The target is an HK97 gp10 family phage protein from Lachnospiraceae.

Target sequence: MAKFDVDMGGFDDLLENLDLLDRGEVEEKMLKAGEQILERSVKSHAAAHVKTGAMAASIKSTGVKKQGDGKYLVVRPTGKDKKGVRNMEKMAYLEFGTYKQAATPTLTPAVKESENAVLEAMQKAFDEETEGMKL

Starting minibinder sequence: SEDEEEVLEGIYLVLLAILEEIRINTAVYDIGIRIYRKLLRVMEGESEAIDEVIEDLEEMERLAKDPELIREAIRNAKRIKRLLERMQ

Every structure and every effect on binding described here is computed rather than measured.

In the binder's first helix, E9 forms a salt bridge with target K65, and L16 rests against target M1, A2 and K3. If you try E9D/L16W, what outcome do you anticipate?

A large predicted improvement, and this variant becomes the baseline. D9 pairs with target R76, while W16 keeps target M1 and A2 and reaches L107, T108 and V111. The broad indole ring plausibly buries more nonpolar surface, though either mutation could account for the gain.

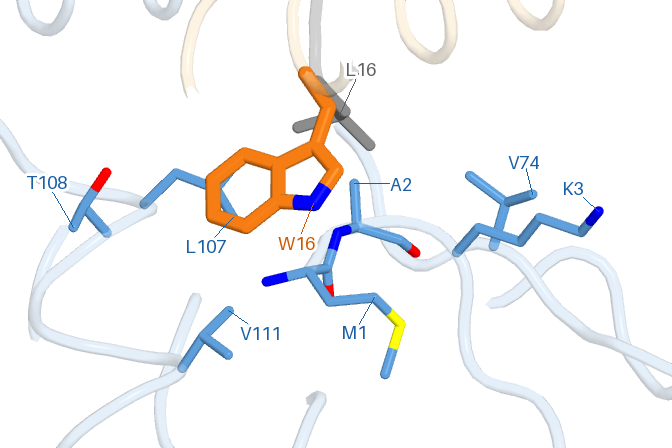
L16W among target M1, A2, L107, T108 and V111, with the old side chain gray, the new one orange and target residues blue. Here and below, any dashes link polar atoms that lie close in one sampled model; some don't hold up in repeat predictions, and the text doesn't count them.

Binder L8 lies against target R86 and M88, and binder W16 spans target M1, A2, L107, T108 and V111. Is predicted binding worse or better with L8F/W16F?

Far worse, so the baseline stands. F8 keeps the same partners, but F16 touches target A2, E95 and L107, giving up M1, T108 and V111. The smaller ring may fill that site poorly, although F8 could also contribute.

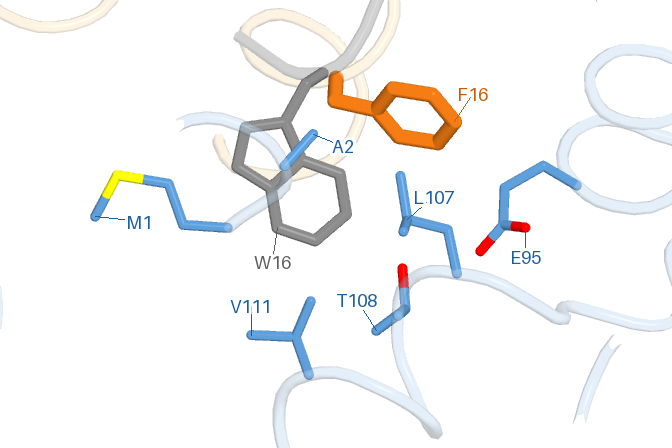
W16F with target M1, A2, E95, L107, T108 and V111.

Binder E4 makes a salt bridge with target R86, while binder E20 only grazes target M1. Might the E4L/E20Y variant be expected to bind more poorly?

Yes, much poorer binding is expected, and neither mutation is kept. The binder can no longer be placed reliably on the target, so there are no new contacts to interpret. Two negative charges vanish together, and their effects cannot be separated.

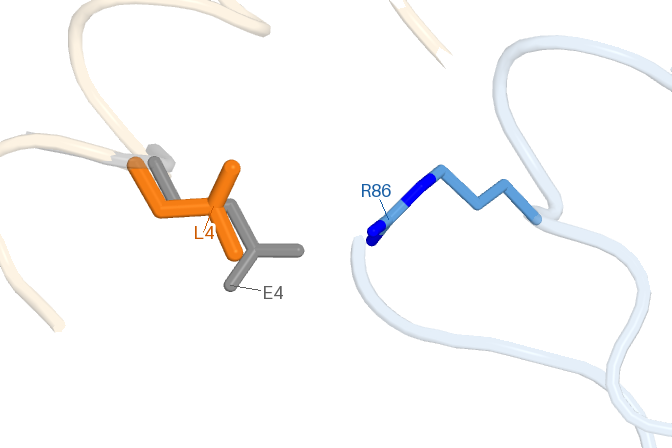
E4L beside target R86.

Binder L19 leans on target E95 and F96. Does L19R reduce how well the binder holds on?

No, the predicted hold is about the same, and the baseline keeps leucine. R19 stays against target F96 but leaves E95. Arginine's long hydrocarbon stem may stand in for leucine beside the aromatic ring.

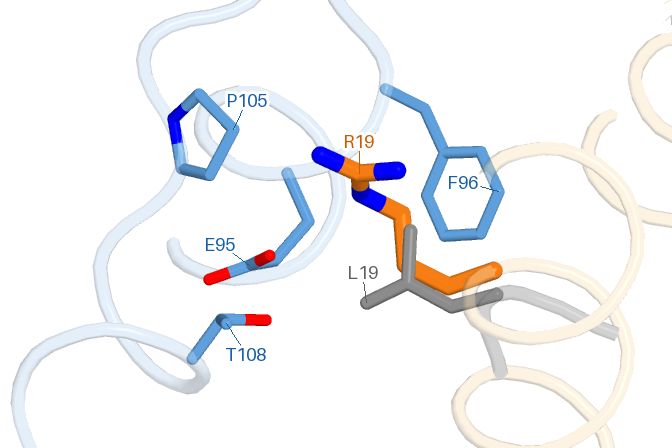
L19R with target E95, F96, P105 and T108.

Binder E20 sits at the fringe of the interface, just brushing target M1. What happens to binding with E20I?

It is predicted to get much weaker, so E20 stays. I20 finds no lasting partner, and binder Y12 loses its packing against target V75. These small shifts do not explain so large a drop; the position may prefer a polar side chain facing water.

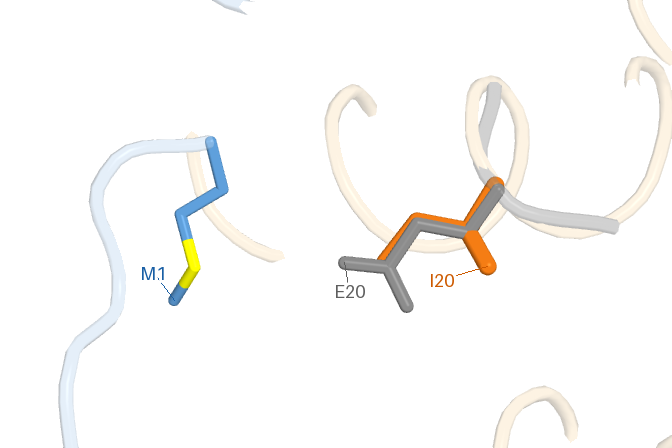
E20I near target M1.

Binder L8 touches target R86 and M88. True or false: the L8M variant and the baseline are predicted to bind about equally?

False; modelled binding is better, and L8M joins the baseline. M8 keeps both partners, and binder M43 now reaches target M88, while binder Y12 no longer presses against target V75. Flexible, unbranched methionine may help the nonpolar side chains settle around target M88.

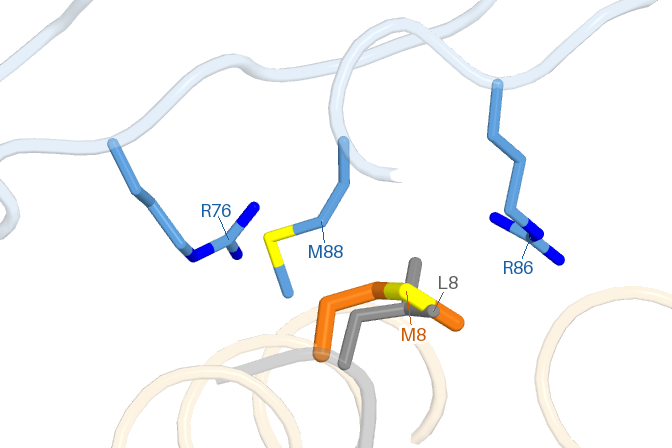
L8M with target R76, R86 and M88.

In the new baseline, binder L19 still rests on target E95 and F96. What outcome do you anticipate from L19M?

A decline in predicted binding, so the mutation is dropped. M19 touches the same target residues, which leaves the result unexplained. Flexibility alone is an unlikely cause, since arginine is also flexible and is tolerated here.

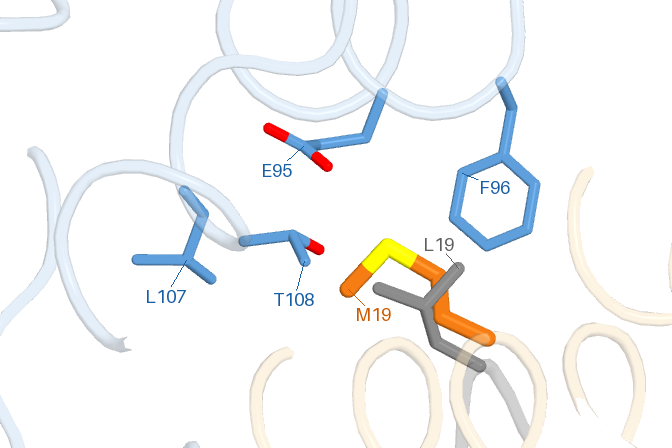
L19M with target E95, F96, L107 and T108.

On the binder's second helix, L40 meets target E89 and Y93. Binder M43 touches target M88 and E89 and has a backbone hydrogen bond with target R86. Is predicted binding worse or better with L40F/M43Y?

Far worse, and the baseline is unchanged. No trustworthy arrangement of the complex emerges. Two bulky rings may overcrowd the face that meets this target helix, but neither can be blamed alone.

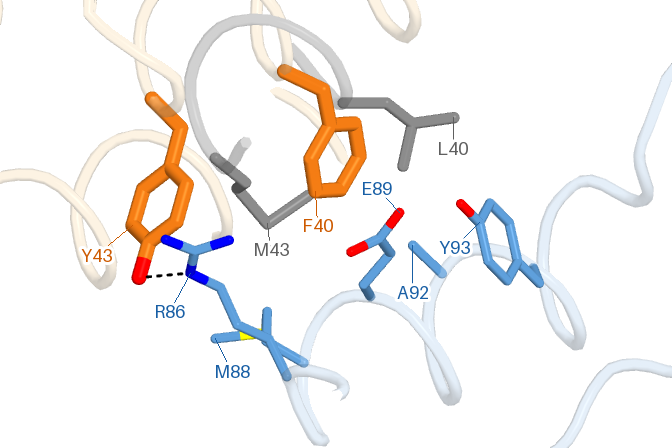
L40F/M43Y with target R86, M88, E89, A92 and Y93.

Binder E4 pairs with the charge of target R86, and binder L19 contacts target E95 and F96. Might E4W/L19N be expected to bind more poorly?

Yes, far poorer binding is expected, and both mutations are set aside. W4 lies against target R86 without a salt bridge, and N19 retains only target F96. Binder I11 also loses target M88, and binder W16 loses target A2 and T108. Short, polar asparagine may suit the aromatic surface poorly, though W4 may share responsibility.

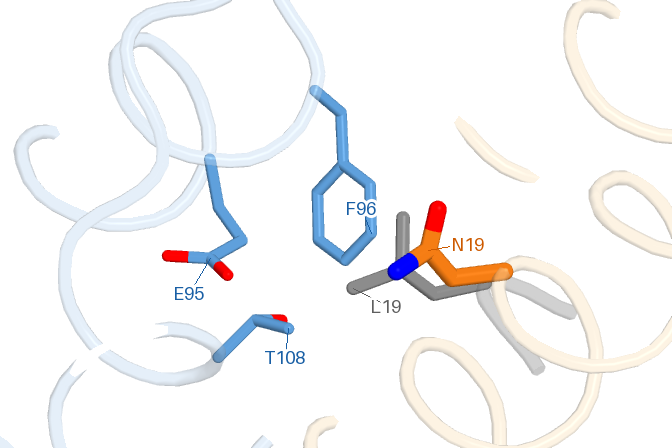
L19N with target E95, F96 and T108.

Binder Y12 touches target A2, V74, R76, M88 and L107 and hydrogen-bonds to the backbone of target V75. Does Y12A loosen the binder's hold?

No, the predicted hold becomes firmer, and Y12A enters the baseline. A12 touches target M1, R76 and M88, without the hydrogen bond. Binder L15 gains target M1 and binder W16 gains target K3, while binder W16 and R23 both lose contact with target T108. Removing the ring may let the target's N-terminal segment nestle against the helix, outweighing the lost interactions.

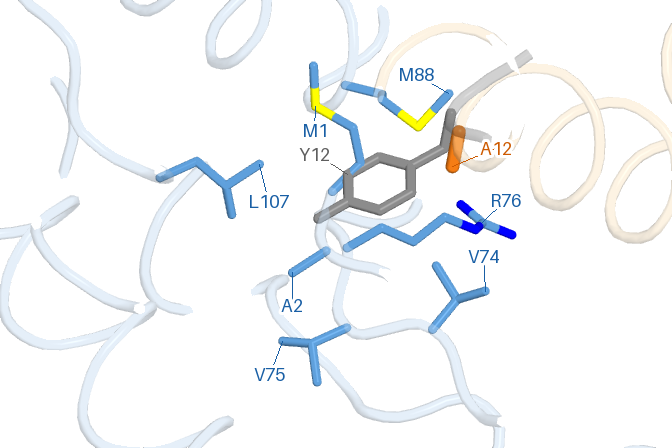
Y12A with target M1, A2, V74, V75, R76, M88 and L107.

With alanine at position 12, binder M8 still lies against target R86 and M88. What happens to binding with the reversal M8L?

Very little; the prediction is roughly unchanged, and M8 is retained. L8 meets the same target residues. Methionine's earlier advantage thus seems to depend on its surroundings, perhaps on the tyrosine formerly one helical turn away.

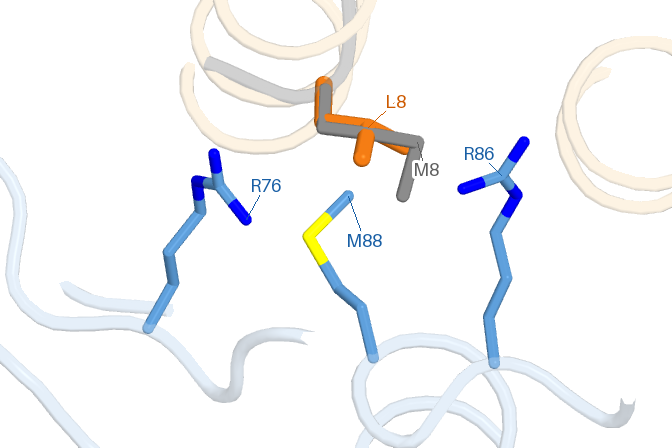
M8L with target R76, R86 and M88.

Binder L15 contacts both M1 and F96 of the target. True or false: the L15A variant and the baseline should bind about equally?

False; the variant is predicted to bind far worse and is discarded. A15 reaches only target M1, and binder I18 also loses target F96. Leucine's length probably helps maintain the nonpolar cluster around that ring.

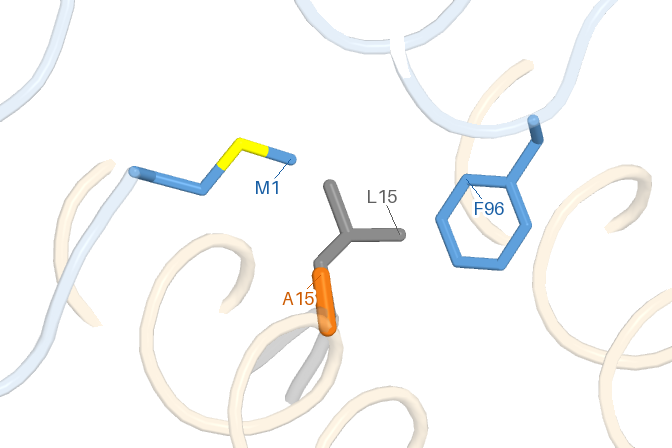
L15A with target M1 and F96.

Binder A12 sits against target M1, R76 and M88. If you try A12L, what outcome do you anticipate?

A steep predicted decline, so alanine stays. L12 keeps target R76 and M88 but exchanges M1 for A2. Binder D9, I11 and L13 lose target K65, M88 and Y72, respectively. Binder W16 regains target T108, but binder R23 approaches the similarly charged target K112. As with tyrosine, extra bulk here seems to interfere with how the helix seats.

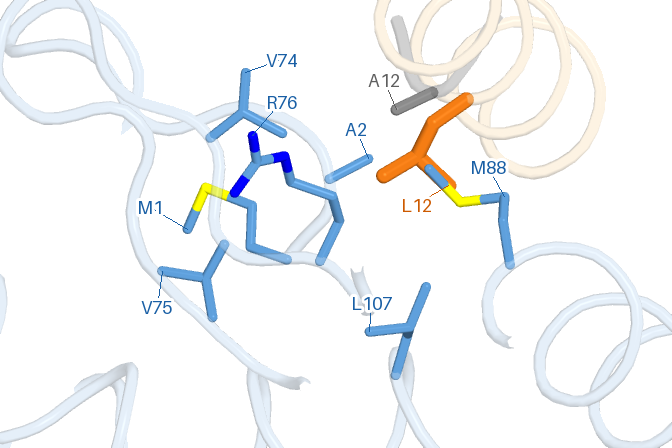
A12L with target M1, A2, V74, R76 and M88.

Binder D9 forms salt bridges with target K65 and R76, and binder L13 rests on the target's strands at K3, Y72 and V74. Is predicted binding worse or better with D9R/L13E?

Much worse, and the baseline stands. The binder docks differently, with R9 against target V6 and E13 lacking any stable partner. Reversing a charge beside two basic residues and putting a charge on a largely nonpolar patch could each disrupt the original fit.

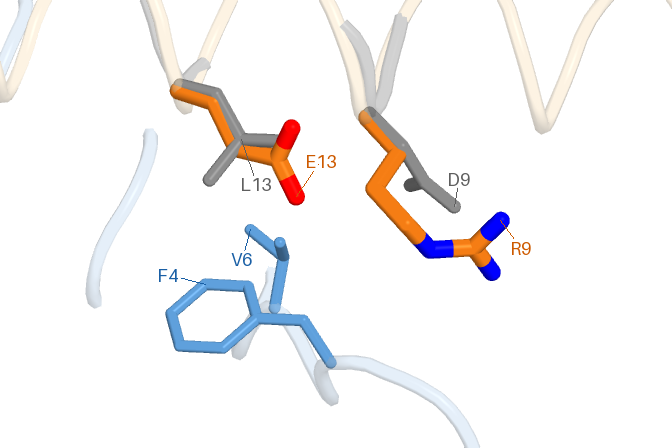
D9R/L13E with target F4 and V6, the old binder laid onto the new pose.

Binder E4 forms its salt bridge with R86 in a target loop. Might E4D be expected to bind more poorly?

No; predicted binding is similar, and E4 remains in the baseline. D4 preserves the salt bridge, suggesting that the long target arginine can accommodate a shorter acid.

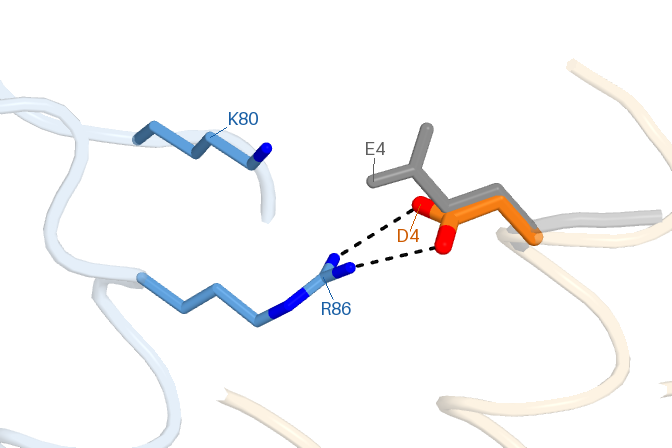
E4D with target K80 and R86.

Binder L15 nestles against target M1 and F96. Does L15I reduce how well the binder holds on?

Yes, the modelled hold is greatly reduced, so leucine stays. I15 touches the same residues, and binder I33 even gains target F96, so the contacts do not explain the loss. Isoleucine branches next to the backbone, which may suit the helix or the local shape less well.

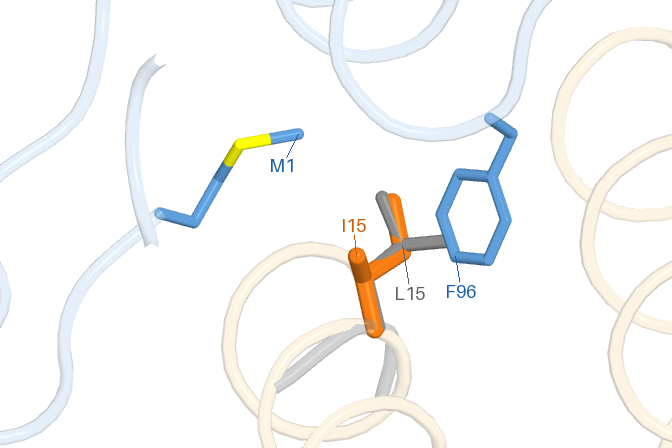
L15I with target M1 and F96.

Binder W16 touches target A2, K3, L107 and V111, while binder E44 lies against target E89, another negative charge. What happens to binding with W16L/E44A?

It gets weaker in the prediction, and neither mutation is kept. L16 contacts target M1, A2, K3 and L107 but misses V111, A44 has no consistent partner, and binder A12 loses target M1. Losing the indole may cost more than relieving the repulsion gains, though the two effects are not isolated.

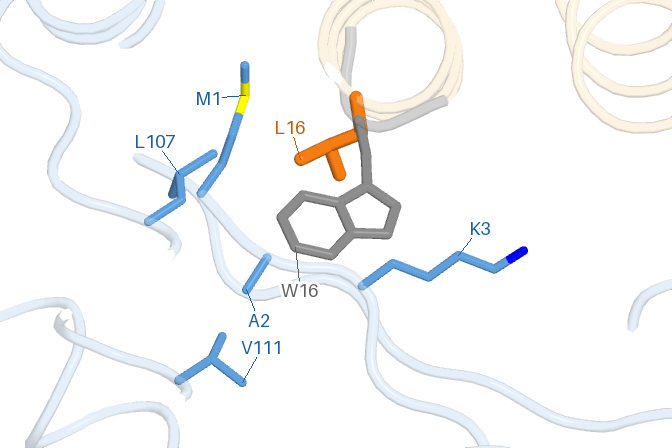
W16L with target M1, A2, K3, L107 and V111.

Binder E4 offers its negative charge to target R86. True or false: the E4A variant and the baseline should bind about equally?

True, they are computed to bind about equally, and the baseline stays. A4 makes no persistent contact with the target. The salt bridge apparently contributes little, as is common for charge pairs exposed to water.

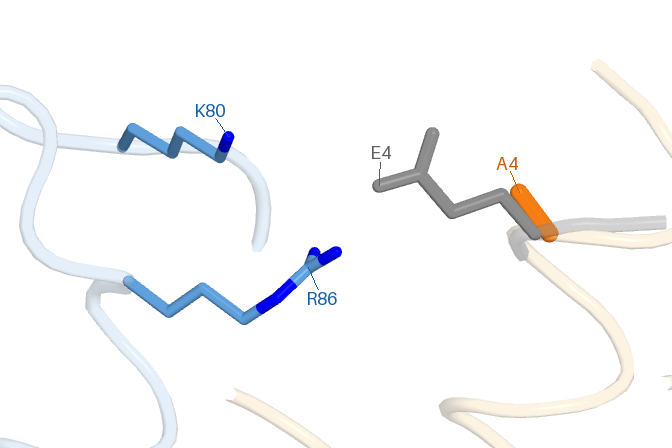
E4A with target K80 and R86.

Binder M8 sits alongside target R86 and M88. What outcome do you anticipate from M8Q?

A large decline in predicted binding, so methionine stays. Q8 has the same neighbours, so the contacts alone give no explanation. Glutamine is similar in length, but burying its polar amide beside target M88 is probably costly.

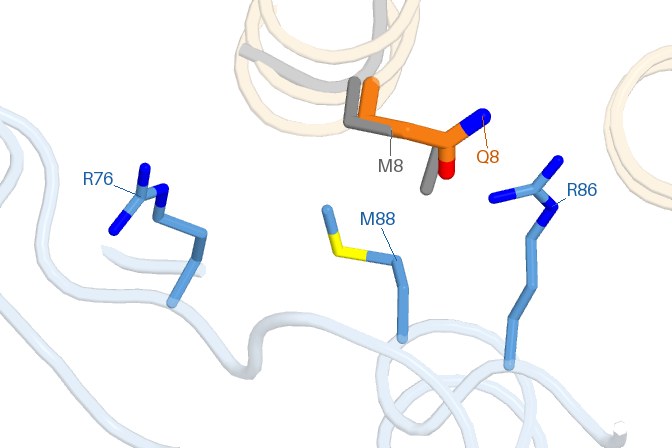
M8Q with target R76, R86 and M88.

The best design overall carries L8M/E9D/Y12A/L16W. It is predicted to bind far better than the starting design, and its interface is modelled with confidence.

Final sequence: SEDEEEVMDGIALVLWAILEEIRINTAVYDIGIRIYRKLLRVMEGESEAIDEVIEDLEEMERLAKDPELIREAIRNAKRIKRLLERMQ

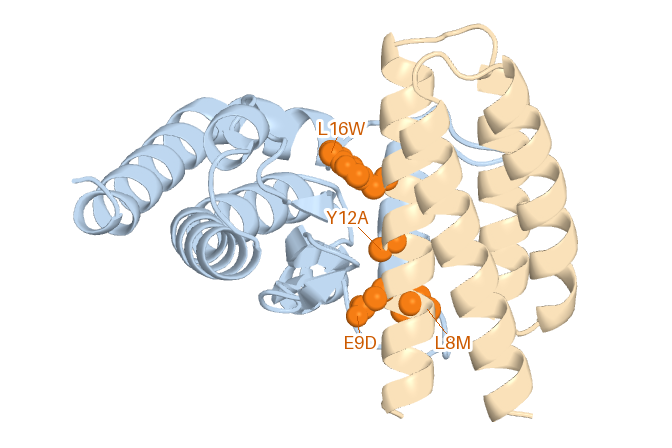
The whole final complex, with the target pale blue, the binder pale orange and the side chains that differ from the start as orange spheres.

The predictions favor a binder whose first helix presents a closely fitted nonpolar face. Position 8 takes methionine or leucine against target R86 and M88. Position 12 does best as a small alanine, and position 15 prefers leucine against target M1 and F96. Tryptophan at 16, reaching target L107 and V111, appears favored, although it is only ever changed alongside another residue. At 19, leucine or arginine serves beside target F96. The favored design also keeps D9 paired with target K65 and R76, L13 on the target's strands, and Y36, L40 and M43 along the target helix from M88 to F96, though their individual contributions are untested. Position 4 can give up its salt bridge at little predicted cost.

The predictions disfavor glutamine at binder position 8, bulk at 12, alanine or isoleucine at 15, methionine at 19 and isoleucine in place of E20. They also argue against combining a positive charge at 9 with a negative one at 13, and against placing aromatic rings at both 40 and 43.